Mutating a minibinder against a DUF982 domain-containing protein from Mesorhizobium

Target sequence: MDAAQFRLPVRIQSAPGEPISEVYSAEQALDLLLAWPHHQGRVYEAALKACFAATVDVEAAEKAQQAFRAFARLSGILSRDMMPALPGAFGFRPHLPG

Starting minibinder: SIEKLREIIERMSPDDKIVIGLYLFEENPKALKVFVILLYKMGMEEVYDELVDALAEAGGKGAKEKREIAVEYYKKAENVDEEKLEKIFKEVS

Computed backbone of the complex, before any changes:
Amino acid sequence: MDAAQFRLPVRIQSAPGEPISEVYSAEQALDLLLAWPHHQGRVYEAALKACFAATVDVEAAEKAQQAFRAFARLSGILSRDMMPALPGAFGFRPHLPG
Amino acid sequence: SIEKLREIIERMSPDDKIVIGLYLFEENPKALKVFVILLYKMGMEEVYDELVDALAEAGGKGAKEKREIAVEYYKKAENVDEEKLEKIFKEVS
């Protein structure tokens, strides 16, 4: 029981067609955050703070997953299959997890 | 793990350490305890001093008690060996 596990992994993809990585824990998220070339912005700090807390307190894991997901989305590395389906392809067919 | 936490703390910038400490002070005092003990064990006295000063400026409900807890654990961290630290970590995780 070393680190808070995310209930749902955050799937990371640098661009469409690139390999997908899955981040299963706050410790993995912190590895990425600390290696990230830009340590600025409120979304980066929120992810850093929440993920650090989750490495010590498992009850913080859900907040950490959400904050890291927000960071990944803002940074353009959140896999498209983690995002709600958009009606841009015609029709209203939201993609449901599952 | 404590080993991973040490690695993470070592890689953080001094400014990030202060941001983390202020956040833990307000939102997760259990994790603050572990963080302050690790600052002592890793020889980061300048970061600790800056954090205590920042906590004194931050205020807020319960801020005095949390600063006193942080000061108490830093002072006593000399007597917290690896076995005790692991127990404290398991207690809060």

All structures and outcomes here are computed predictions, and none has been tested in the lab.

The first mutant is F35L, in the binder's third helix, where Phe35 rests against the target's Phe52. Predicted affinity is essentially unchanged, so the starting design remains the reference, the best design so far and the one each new mutation is made on. Leucine only grazes Phe52, which suggests that this aromatic pairing is dispensable.

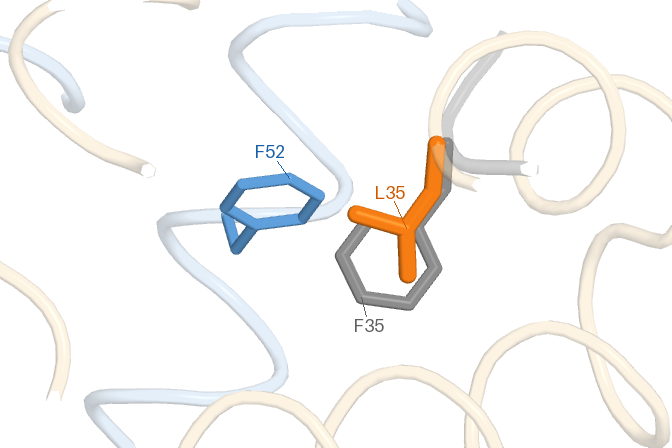
F35L beside the target's Phe52, with the old side chain in gray, the new one in orange and target residues in blue. In every panel, a dashed line is a polar contact in that particular model; only those that persist from model to model count as bonds in the text.

Y23K replaces a tyrosine in the binder's second helix that lies against the target's Lys49. This is a poorer predicted binder, and Tyr23 stays. The lysine still touches Lys49, so the likely trouble is a positive charge placed beside another, with the target's Lys63 also nearby.

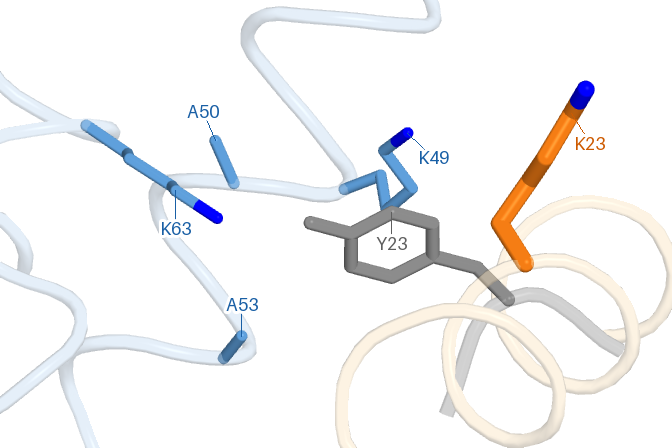
Y23K with the target's Lys49, Ala50, Ala53 and Lys63.

Near the binder's C-terminus, V92N changes a valine that contacts the target's Val56. Predicted affinity rises, and this mutant becomes the reference. Asn92 keeps the Val56 contact and adds a backbone-to-backbone hydrogen bond with the target's Val58, while the binder's Met12 picks up the target's Leu34. Since the new bond uses the main chain, asparagine may help by letting the end of the helix settle differently.

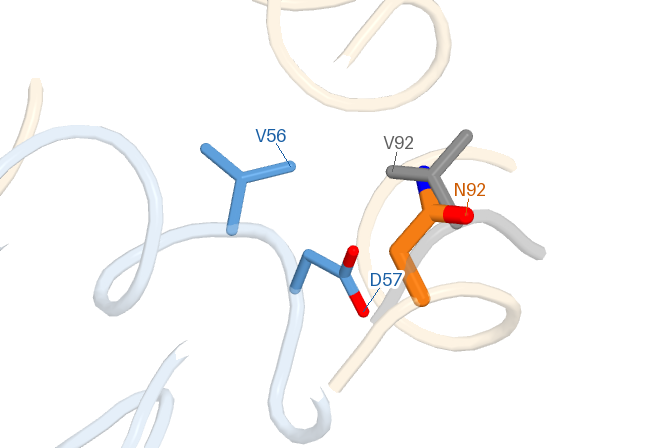
V92N with the target's Val56 and Asp57.

R11H alters an arginine in the binder's first helix that forms a salt bridge with the target's Asp31, hydrogen bonds to its backbone and leans on the target's Leu34. The predicted affinity holds level, and the reference keeps Arg11. Histidine loses the Asp31 interactions and hardly reaches Leu34. Exposed polar contacts compete with water, which may be why these seem worth so little.

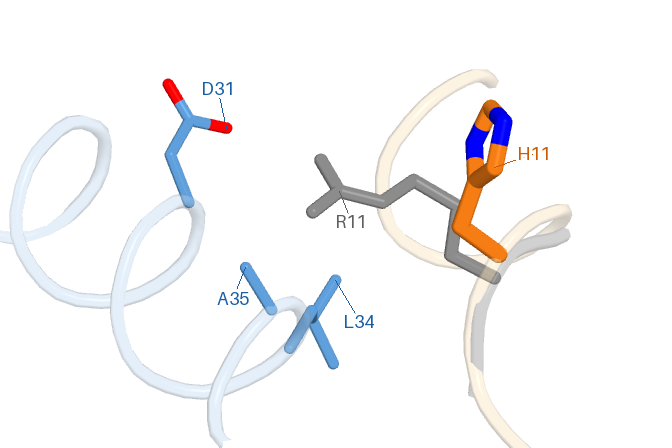
R11H with the target's Asp31, Leu34 and Ala35.

In the same helix, L5Y swaps out a leucine that sits against the target's Phe52. The result is a predicted loss, and the mutation is dropped. Tyrosine touches the target's Met1, Phe52, Thr55 and Val56 and hydrogen bonds to Thr55. However, the binder's Ile9 leaves Phe52, and its Ser1 loses a hydrogen bond to the target's Glu27. The ring probably makes its own contacts at the cost of how the helix sits.

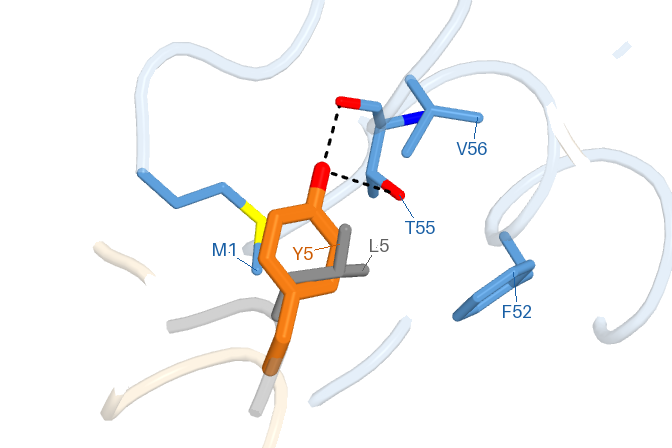
L5Y with the target's Met1, Phe52, Thr55 and Val56.

V19I enlarges a valine in the binder's second helix that touches the target's Lys49. Predicted binding is about the same, so Val19 is retained. Isoleucine reaches the target's Glu45 as well as Lys49, but extra carbon against flexible, charged side chains presumably buries little useful surface.

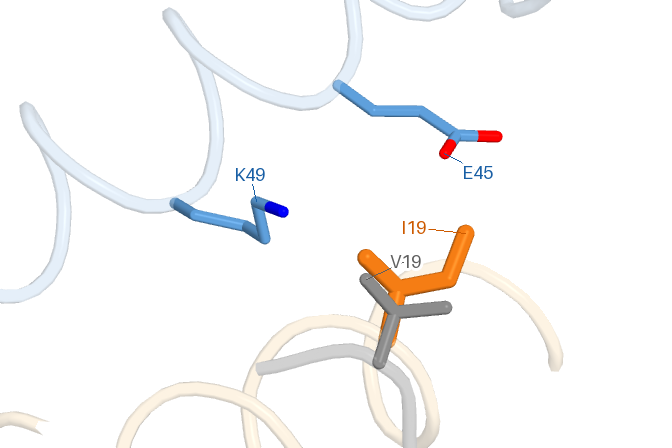
V19I with the target's Glu45 and Lys49.

Y23G removes the side chain of the binder's Tyr23, which in the current reference both lies along the target's Lys49 and hydrogen bonds to its Lys63. Predicted affinity barely moves, and the reference stands. Glycine makes almost no contact with Lys49, and the binder's Val19 and Ile20 also come away from it. The ring therefore looks optional, which supports reading the Y23K loss as a charge effect.

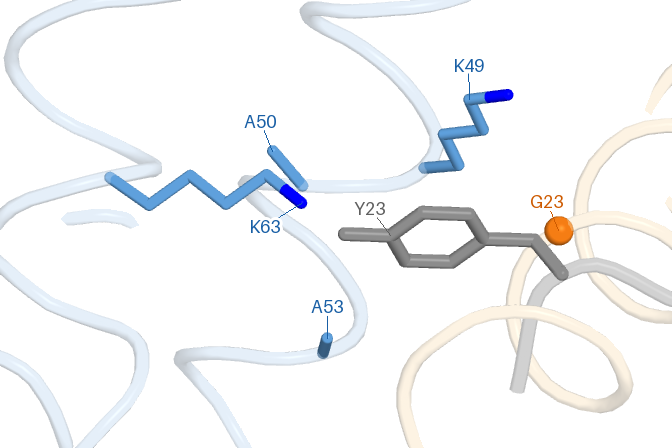
Y23G with the target's Lys49, Ala50, Ala53 and Lys63.

S93W changes the binder's C-terminal serine, whose backbone hydrogen bonds to that of the target's Val56. Predicted affinity falls, so Ser93 stays. Tryptophan gives up that bond and lies against the target's Asp2, Ala3, Ala4 and Val58. The same bond disappears in R11H and V19I without a penalty, so the cost may instead come from fitting a bulky ring against the target's N-terminus.

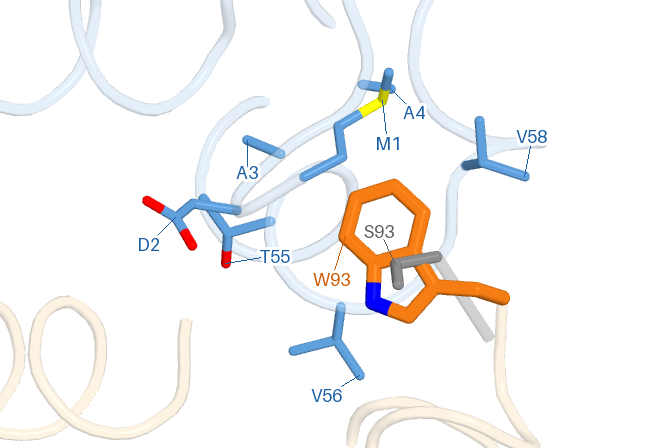
S93W with the target's Met1 to Ala4, Thr55, Val56 and Val58.

L5V returns to the binder's Leu5 and its contact with the target's Phe52. This mutant is a better predicted binder and takes over as the reference, carrying V92N with it. Valine touches Phe52 and, in this model, the target's Thr55 and Val56, although the binder's Ile8 slips off the target's Leu34. Taken with L5Y, this suggests a tight spot where a compact side chain lets the helix seat more comfortably.

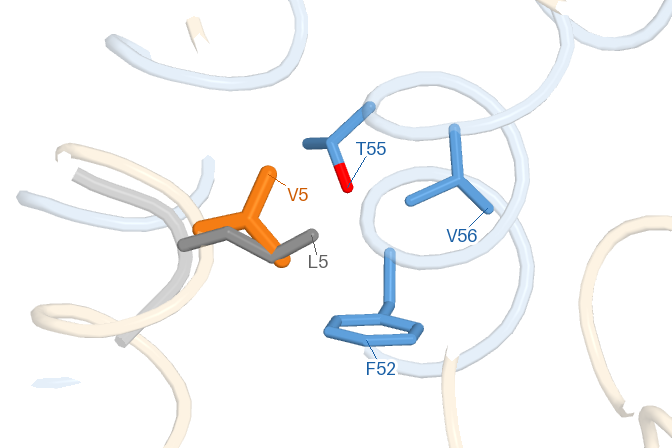
L5V with the target's Phe52, Thr55 and Val56.

In the binder's third helix, Ala31 sits against the target's Val56, and A31W puts a tryptophan there. It comes out as a predicted loss and is not kept. The ring touches both Val56 and the target's Phe52, but the binder's Ile9 loses Phe52 and its Leu24 loses the target's Ala53. Tryptophan seems to wedge into an already filled space and disturb its neighbours.

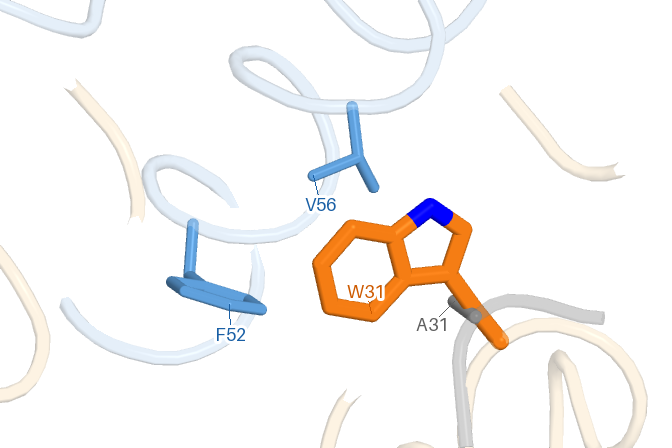
A31W with the target's Phe52 and Val56, the old binder laid onto the new pose.

I20L changes the branching of a residue in the binder's second helix that contacts the target's Leu48, Lys49 and Phe52. There is no clear predicted gain or loss, and Ile20 remains. Leucine keeps Lys49 and Phe52 but misses Leu48, while contacts elsewhere are both made and broken. Either aliphatic shape appears to serve here.

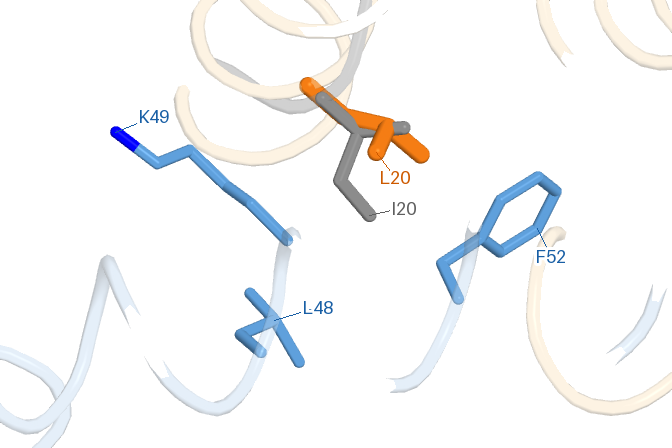
I20L with the target's Leu48, Lys49 and Phe52.

K4F replaces a lysine in the binder's first helix that lies against the target's Glu27 and forms a salt bridge with its Asp31. The mutant is a poorer predicted binder, so the lysine stays. Phenylalanine touches both acidic residues but offers neither a complementary charge. Given the R11H result, Lys4 may be the more useful of Asp31's partners, or a greasy ring may simply be unwelcome between carboxylates.

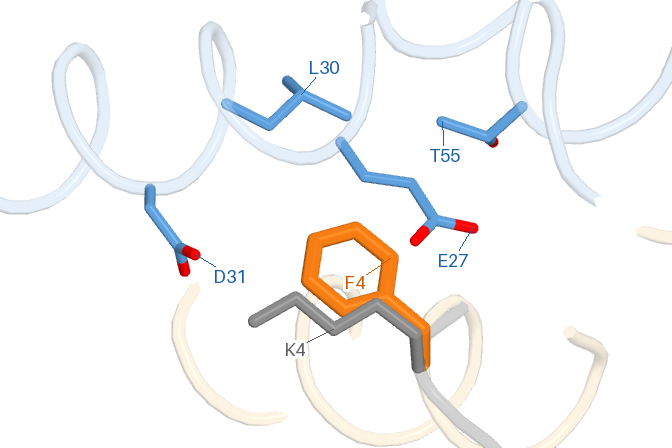
K4F with the target's Glu27, Leu30, Asp31 and Thr55.

At the binder's N-terminus, S1T adds a methyl group to a serine that makes a backbone hydrogen bond with the target's Glu27. Predicted affinity drops, and Ser1 is retained. Threonine makes the same bond and nothing else changes at the interface, so the contacts do not explain this result.

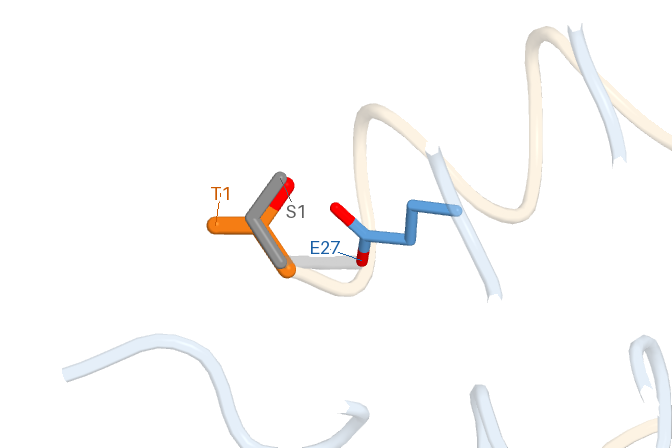
S1T with the target's Glu27.

D16E lengthens an aspartate in the binder's second helix that hydrogen bonds to the target's His39 and touches its Leu48. This brings a predicted gain, and the mutation joins V92N and L5V in a new reference. Glu16 has the same partners, and the binder's Ile8 regains the target's Leu34. The extra methylene plausibly lets the carboxylate reach His39 with less strain, and glutamate generally suits a helix better than aspartate does.

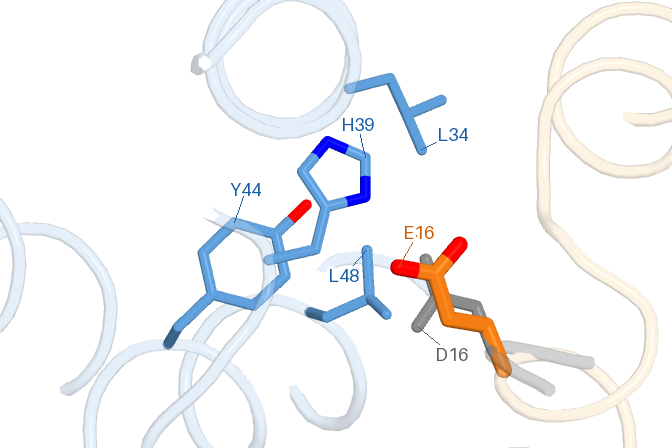
D16E with the target's Leu34, His39, Tyr44 and Leu48.

The binder's Ile8 nestles among the target's Leu30, Leu34 and Phe52, and I8F makes it aromatic. Predicted affinity stays about where it was, leaving the reference as it is. Phenylalanine keeps both leucines and reaches the target's Glu27, Asp31 and Thr55, but loses Phe52. The wider footprint may just offset the lost hydrophobic contact.

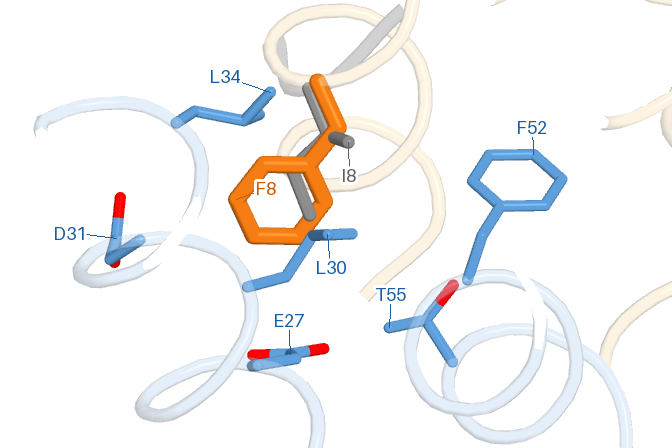
I8F with the target's Glu27, Leu30, Asp31, Leu34, Phe52 and Thr55.

Y40R changes a tyrosine in the binder's third helix that has no consistent contact with the target. The prediction is much the same, and Tyr40 stays. Arginine finds no lasting partner either, as might be expected away from the interface.

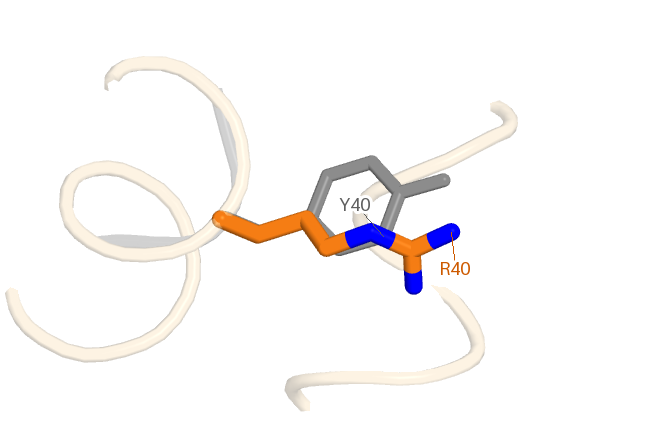
Y40R, with no target residue close enough to be drawn.

A31P puts proline in place of the binder's Ala31, next to the target's Val56. Predicted affinity falls, and alanine is kept. Proline touches Val56 and the target's Asp57, but the binder's Asn28 no longer rests on Asp57 and its Lys30 loses the salt bridge there. That bridge also breaks in F35L and I20L at no apparent cost, so the likelier cause is a rigid ring crowding this close approach to the target.

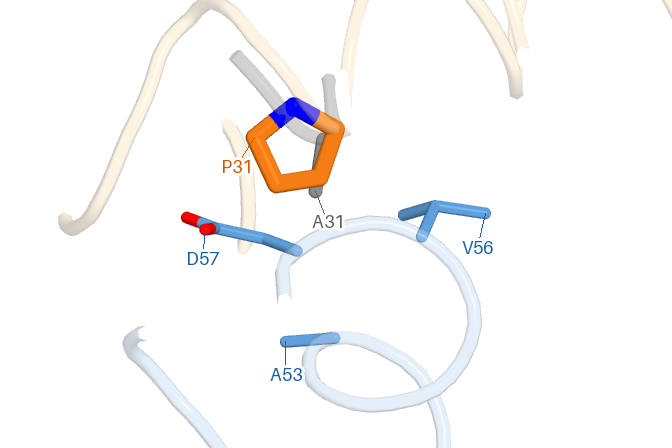
A31P with the target's Ala53, Val56 and Asp57.

E16F replaces the binder's Glu16, which hydrogen bonds to the target's His39 and contacts its Leu48. The outcome is a predicted loss, so glutamate stays. Phenylalanine touches the target's His39, Tyr44, Glu45 and Leu48, but cannot make the hydrogen bond. Together with D16E, this suggests that a well-placed polar group matters more here than added surface.

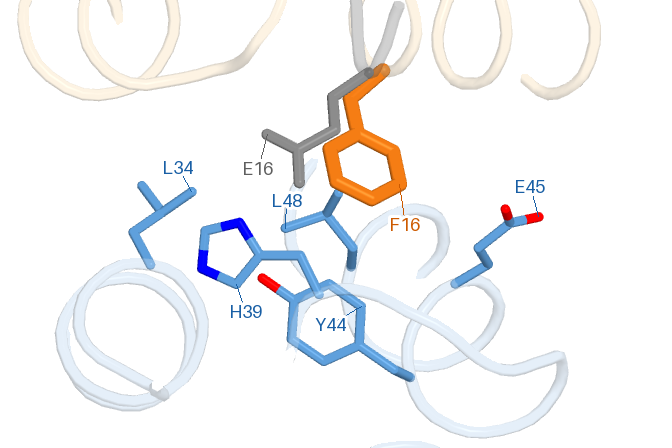
E16F with the target's Leu34, His39, Tyr44, Glu45 and Leu48.

The best design overall is L5V+D16E+V92N, a far better predicted binder than the starting design, with a confidently modelled interface.

Final sequence: SIEKVREIIERMSPDEKIVIGLYLFEENPKALKVFVILLYKMGMEEVYDELVDALAEAGGKGAKEKREIAVEYYKKAENVDEEKLEKIFKENS

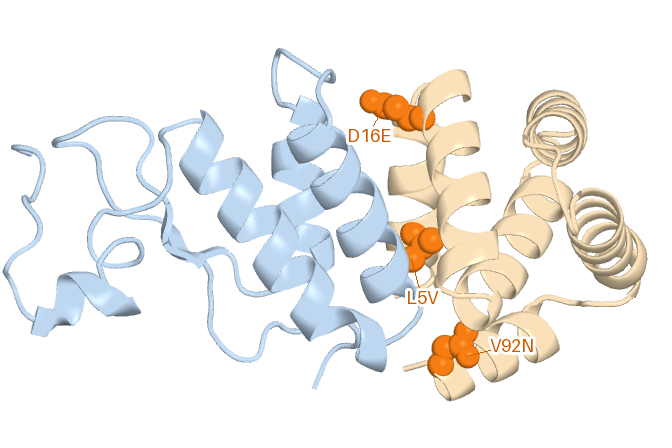
The final complex, with the target in pale blue, the binder in pale orange and the side chains that differ from the start as orange spheres.

The predictions favor a binder that covers the target's Phe52 and Val56 with closely fitting hydrophobic side chains. The binder's Val5, Ile8, Ile9, Met12, Ile20, Leu24 and Phe35 surround Phe52, while its Ala31, Val34, Phe89 and Asn92 meet Val56. Binder position 5 does best with compact valine and position 31 with alanine, whereas positions 8, 20 and 35 tolerate the other hydrophobic shapes tried.

Around that core, the predictions favor matched polar partners: lysine at binder position 4 for the target's Glu27 and Asp31, glutamate at 16 for its His39, and asparagine at 92, where the backbone bonds to its Val58. Serine is preferred over the alternatives tried at both ends of the binder, while the side chains of its Arg11 and Tyr23 appear less important. The things to avoid are positive charge at binder position 23 beside the target's Lys49, proline at 31, and large rings at 4, 5, 16, 31 or 93, which touch more of the target yet lower predicted affinity.